# Editing an antibody Fv against a TfoX/Sxy family protein

The target is a TfoX/Sxy family protein from Algiphilus sp., or possibly one domain of it.

Target sequence: MNADLQFAQLVADQLSEWAPIRPRRMFGGVGLFREGRMFALVYDGALYFKCNAQNAAAFDAVQAPAFCYHRQGRTIALSYRQAPEAAIDDADDLRGWADHAWRAALSKSHDTN

Starting Fv: VH: QVQLVQSGAEVKKPGSSVKVSCKASGGSIYNYIISWVRQAPGQGLEWMGWILLLVEMTNYAQKFQGRVIITADESSNTAYMELNSLKSEDTAVYYCAKLAPNSSDDEEDYNQGPADIWGQGTMVTVSS VL: DIVLTQTPLSLPVSLGDQASISCRSSQSLLDSDGDNRLHWYLQKPGQSPKLLIYKASNRASGVPDRFSGSGSGTDFTLKISRVEAEDLGVYFCSQDTDDTPTTFGAGTKLELK

Numbering runs sequentially along each chain. Binder residues are marked VH or VL, and unmarked residues belong to the target.

The site combines a hydrophobic patch (Met26, Phe27, Phe33 and Met38) with several basic residues. In the starting design, CDR-H2 covers much of the patch, while CDR-H3 lies along Arg24 to Phe27. Acidic binder side chains form salt bridges with Arg22, Arg24, Arg25, Arg37 and Lys50.

All structures and binding outcomes here are computed, and none is measured. Each variant is built on the running best and compared with it.

## VH Leu54Glu + VH Glu108Asp

VH Leu54Glu + VH Glu108Asp is predicted to impair binding severely. Originally, VH Leu54 rests against Phe33 and Met38, and VH Glu108 pairs with Arg22 and Arg24. The variant cannot be placed reliably on the target, so its contacts are unknown. A charge on the hydrophobic patch and a shorter reach to the arginines are both plausible costs.

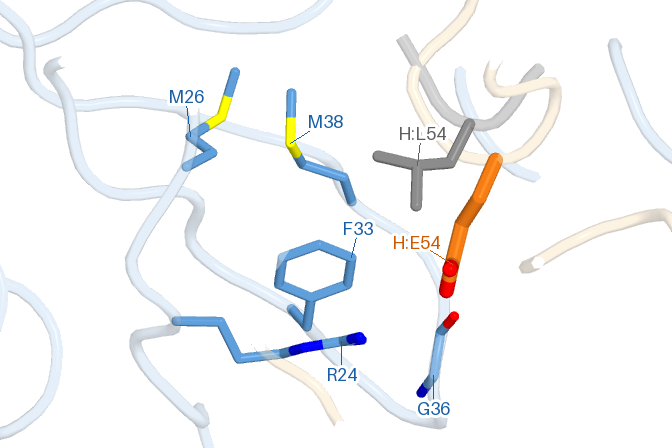
VH Leu54Glu is shown with the old side chain gray, the new one orange, and target residues including Phe33 and Met38 blue. Each close-up shows one of several predicted models, with close polar atoms joined by dashes; the text counts only contacts that most of the models share.

## VH Val55Ile + VH Leu99Ile

With VH Val55Ile + VH Leu99Ile, predicted binding is improved. VH Val55 touches Met26 and Met38, whereas isoleucine, one carbon larger, touches Met38 and Leu78. VH position 99 has no lasting target contact in either form. A better hydrophobic fit at VH position 55 may explain the gain, but the edits are not separated. Both enter the running best.

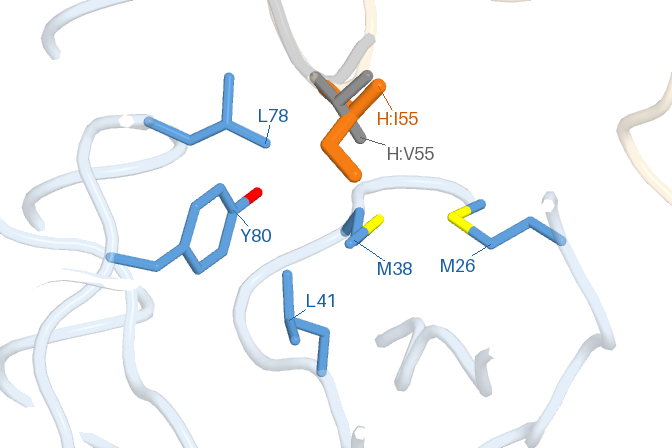
VH Val55Ile is shown among Met26, Met38, Leu41, Leu78 and Tyr80.

## VH Glu107Val + VL Thr100Leu

VH Glu107Val + VL Thr100Leu is inferior by the score. Neither original residue contacts the target consistently. The new valine in CDR-H3 lies against Leu5, Arg24 and Arg25, and the leucine in CDR-L3 grazes Arg71. Meanwhile, VH Tyr110 loses its backbone hydrogen bond with Phe27, so the added contacts may come at the cost of a poorer loop position.

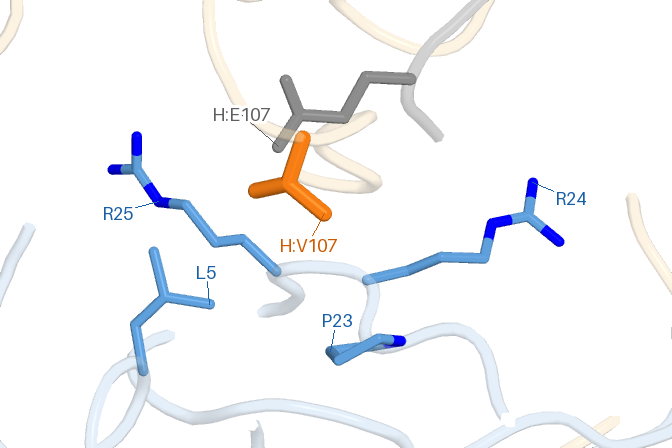
VH Glu107Val is shown near Leu5, Arg24 and Arg25, with the old binder laid onto the new pose.

## VL Asp35Asn + VL Arg37Tyr

VL Asp35Asn + VL Arg37Tyr gives a large predicted loss. These CDR-L1 positions have no stable target contact before or after, yet VH Trp50 loses Phe27, VH Ile55 loses Met38, and VH Tyr110 loses its backbone bond with Phe27. The effect appears indirect, perhaps through the way VL supports the VH loops.

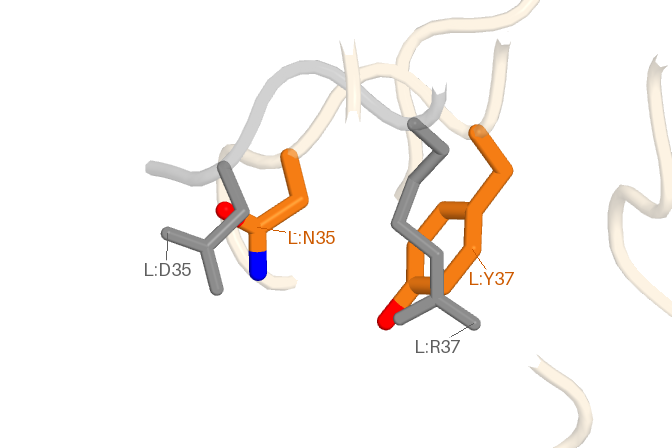
VL Asp35Asn + VL Arg37Tyr is shown, with no target residue close enough to draw.

## VL Thr100Leu

VL Thr100Leu alone leaves predicted binding essentially unchanged and is not kept. Neither side chain holds a target contact here. This points to VH Glu107Val as the source of the loss when the two are combined.

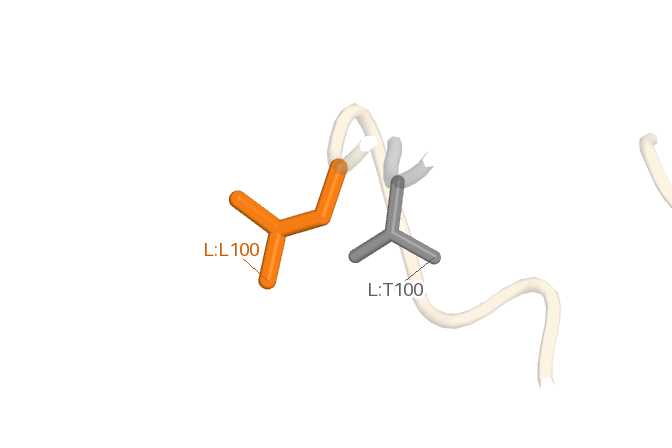
VL Thr100Leu is shown, with no target residue in drawing range.

## VH Ser104Thr

VH Ser104Thr is predicted to be tolerated, with no clear gain, and the running best stands. Although this position is in CDR-H3, neither residue engages the target steadily, so the added methyl group probably has little to act on.

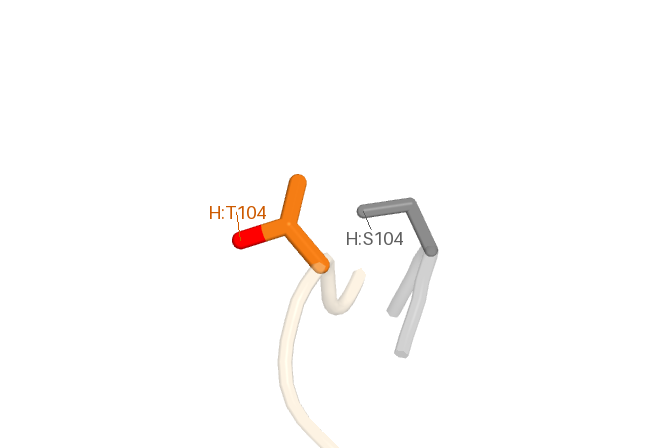
VH Ser104Thr is shown without target residues, as none lies close enough.

## VH Leu52Phe

VH Leu52Phe reduces predicted binding. Both side chains sit against Phe27 from CDR-H2, so the contacts do not explain the loss. Aromatic rings can pair well, but this space may suit the smaller leucine better.

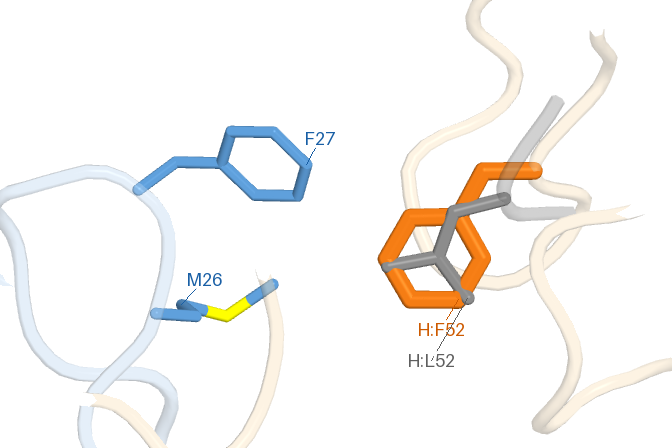
VH Leu52Phe is shown beside Met26 and Phe27.

## VH Glu107Val

On its own, VH Glu107Val is predicted to be highly damaging. Valine again meets Leu5, Arg24 and Arg25, where glutamate has no steady partner. Neighbouring residues gain hydrogen bonds, but VH Tyr110 again loses its backbone bond with Phe27. That rearrangement, or the removal of negative charge near the arginines, may outweigh the new packing.

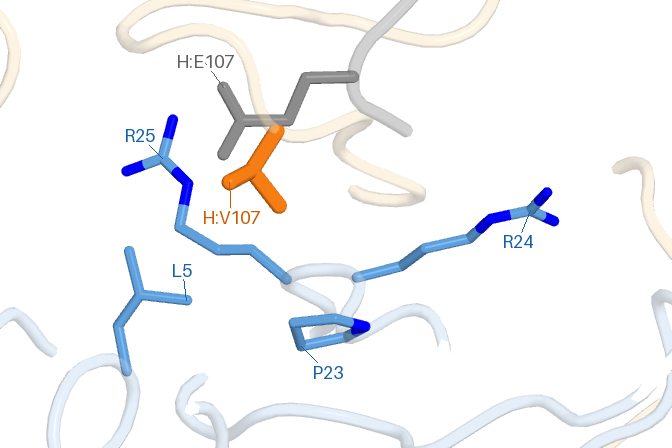
VH Glu107Val is shown with Leu5, Arg24 and Arg25, the old binder superposed on the new pose.

## VH Ile55Met

VH Ile55Met is predicted to impair binding. Methionine keeps Met38 but trades Leu78 for Met26, returning to the partners of the original valine. This suggests that hydrophobicity is not enough, and that isoleucine's branched shape and contact with Leu78 matter.

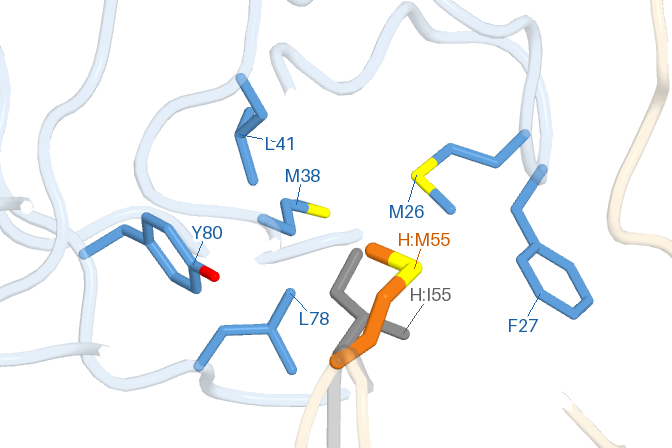
VH Ile55Met is shown with target residues including Met26, Met38, Leu78 and Tyr80.

## VH Glu56Ser

Predicted binding falls sharply with VH Glu56Ser. The CDR-H2 glutamate forms a salt bridge with Lys50 and a hydrogen bond to Ser79, while serine only brushes Lys50. The position seems to need the charge and reach that a short, neutral side chain lacks.

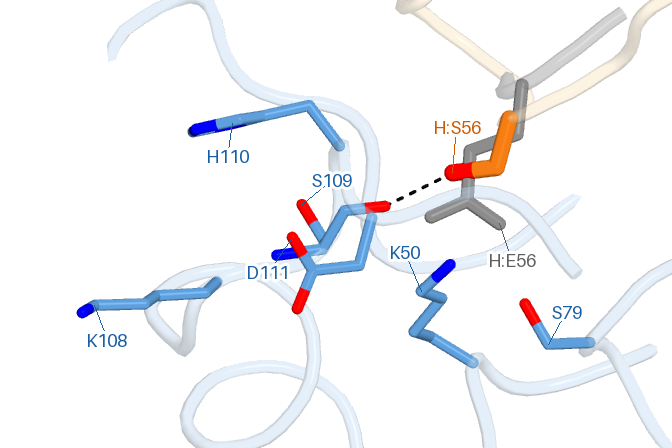
VH Glu56Ser is shown near Lys50, Ser79 and target residues Lys108 to Asp111.

## VH Asp109Tyr

VH Asp109Tyr is superior by the score and becomes the running best. Aspartate forms a salt bridge with Arg25. Tyrosine instead lies against Arg24 and bonds backbone to backbone with Arg25. Next door, VH Glu108 gains packing with Arg25 and Met26 and a hydrogen bond to the Phe27 backbone, although VH Ile33 loses Phe27.

An aromatic ring offers a broad surface to an arginine side chain. Here it may seat CDR-H3 against the target strand well enough to repay the lost salt bridge.

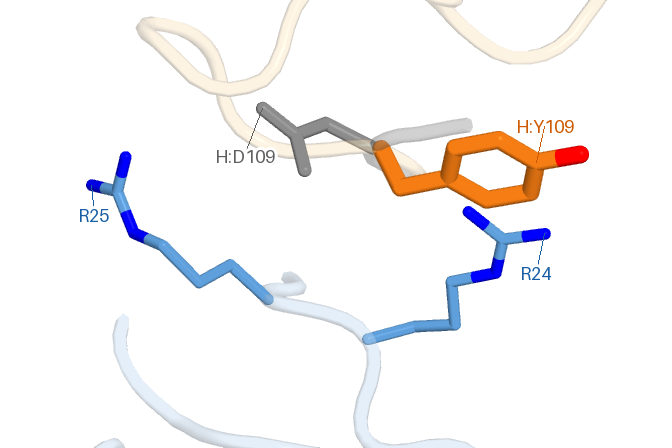
VH Asp109Tyr is shown beside Arg24 and Arg25.

## VH Gln112Tyr

VH Gln112Tyr brings a predicted loss. The CDR-H3 glutamine makes only glancing contact with Phe27 and Arg71, whereas tyrosine presses against both and forms hydrogen bonds to Tyr69 and Arg71. These richer contacts leave the result unexplained.

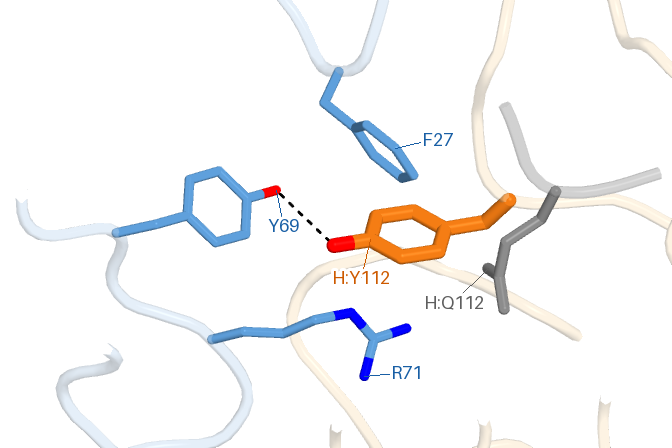
VH Gln112Tyr is shown with Phe27, Tyr69 and Arg71.

## VH Tyr109Trp

VH Tyr109Trp is inferior by the score. Tryptophan preserves the Arg24 packing and the Arg25 backbone bond. However, VH Tyr110 loses its backbone bonds with Arg25 and Phe27, and VH Asn111 loses contact with Phe27. The larger ring may fit only by displacing its neighbours.

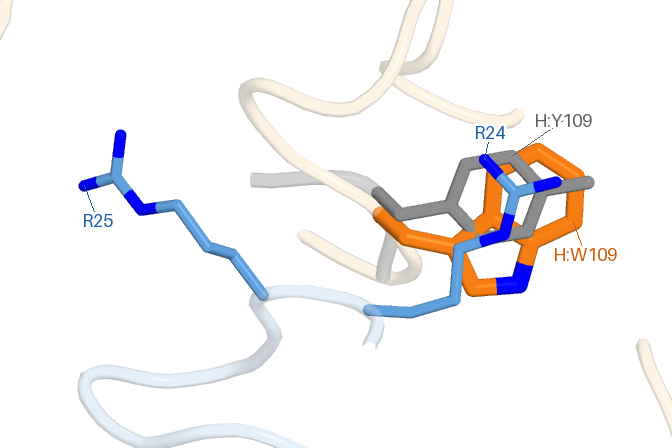
VH Tyr109Trp is shown next to Arg24 and Arg25.

## VH Leu52Phe + VH Glu108Pro

With VH Leu52Phe + VH Glu108Pro, predicted binding is greatly reduced. VH position 52 still touches Phe27. VH Glu108 lies along Arg25 to Phe27 and hydrogen-bonds to the backbone of Phe27 and Gly28, while proline merely skims Arg24. Proline has no polar side chain and restricts the loop, which probably adds to the cost already seen for VH Leu52Phe.

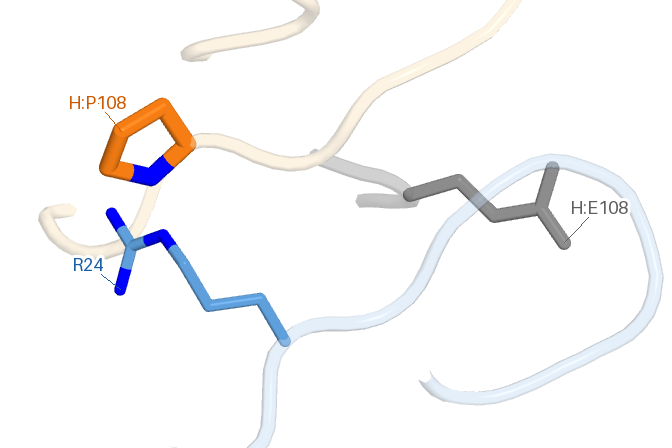
VH Glu108Pro is shown near Arg24, with the old binder overlaid on the new pose.

## VH Leu52Tyr + VH Asn111Arg

VH Leu52Tyr + VH Asn111Arg is predicted to be very damaging. Both original residues contact Phe27. Tyrosine meets Met26 instead, arginine finds no stable partner, and VH Ile55 loses Leu78 and Tyr80. Ring bulk in CDR-H2 and a positive charge facing a basic site could each contribute.

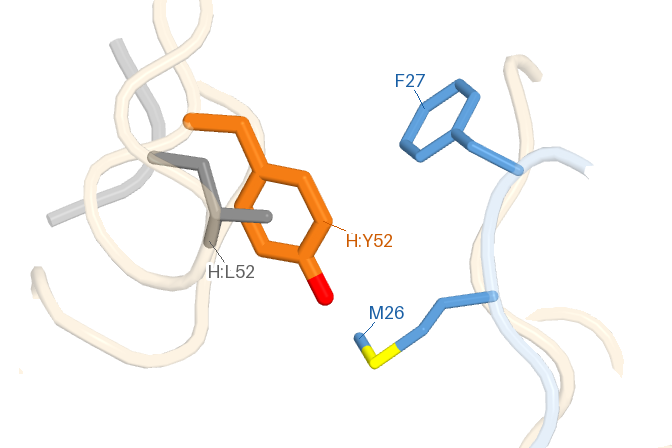
VH Leu52Tyr is shown with Met26 and Phe27.

## VH Tyr109Val

VH Tyr109Val lowers predicted binding. Tyrosine's Arg24 packing and Arg25 backbone bond give way to a faint contact with Arg25. VH Tyr110 also loses Phe33. Valine seems too small to take the ring's place, so tyrosine may represent a useful size between valine and tryptophan.

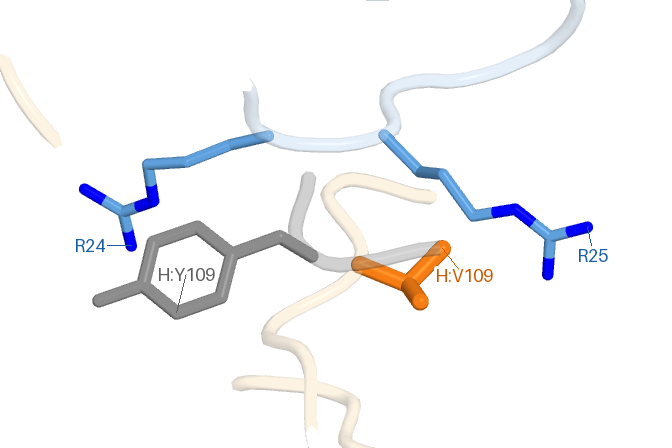
VH Tyr109Val is shown alongside Arg24 and Arg25.

## VH Tyr110Asn

VH Tyr110Asn is far inferior by the score. Tyrosine rests on Met26 and Phe33 while its backbone pairs with Arg25 and Phe27. Asparagine retains only a light touch on Phe27, and VH Glu108 loses its hold on Met26 and Phe27. The ring probably anchors this stretch of CDR-H3 to the hydrophobic patch.

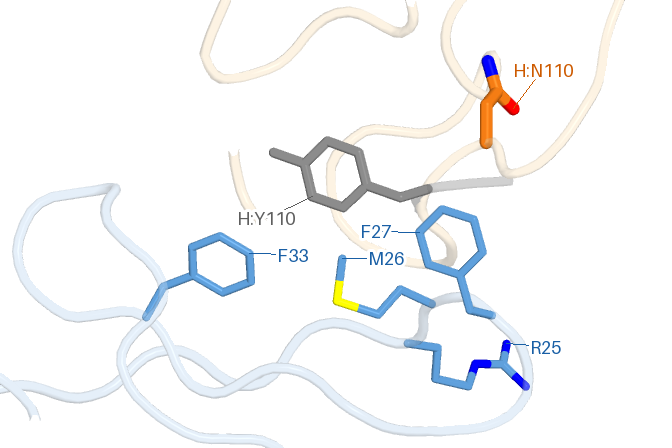
VH Tyr110Asn is shown with Arg25, Met26, Phe27 and Phe33.

## The final design

The best design overall carries VH Val55Ile + VH Leu99Ile + VH Asp109Tyr. Its predicted binding is greatly improved over the start, and its interface is modelled with confidence.

Final Fv: VH: QVQLVQSGAEVKKPGSSVKVSCKASGGSIYNYIISWVRQAPGQGLEWMGWILLLIEMTNYAQKFQGRVIITADESSNTAYMELNSLKSEDTAVYYCAKIAPNSSDDEEYYNQGPADIWGQGTMVTVSS VL: DIVLTQTPLSLPVSLGDQASISCRSSQSLLDSDGDNRLHWYLQKPGQSPKLLIYKASNRASGVPDRFSGSGSGTDFTLKISRVEAEDLGVYFCSQDTDDTPTTFGAGTKLELK

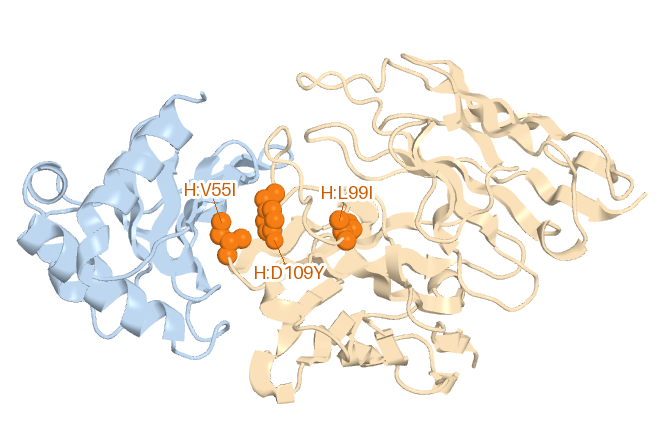
The whole complex is shown with the target pale blue, the binder pale orange and the changed side chains as orange spheres.

## What this target wants from a binder

The predictions favor an interface carried mainly by CDR-H2 and CDR-H3. In CDR-H2, they favor branched aliphatic side chains: VH Leu52 on Phe27, VH Ile55 on Met38, Leu78 and Tyr80, and, less certainly, VH Leu54 on Phe33 and Met38. Beside them, VH Glu56 supplies a long acidic side chain for Lys50 and Ser79.

In CDR-H3, they favor close pairing with the target backbone from Arg25 to Gly28. VH Glu108 provides hydrogen bonds, VH Tyr109 covers Arg24, and VH Tyr110 sets its ring against Met26 and Phe33.

The predictions argue against aromatic rings at VH position 52, methionine at VH 55, valine at VH 107, valine or tryptophan at VH 109, and small polar replacements at VH 56 or VH 110. They also disfavor replacing VL Asp35 and VL Arg37 together, although neither holds the target directly. New contacts alone do not ensure a predicted gain, especially when the backbone pairing of CDR-H3 is disturbed.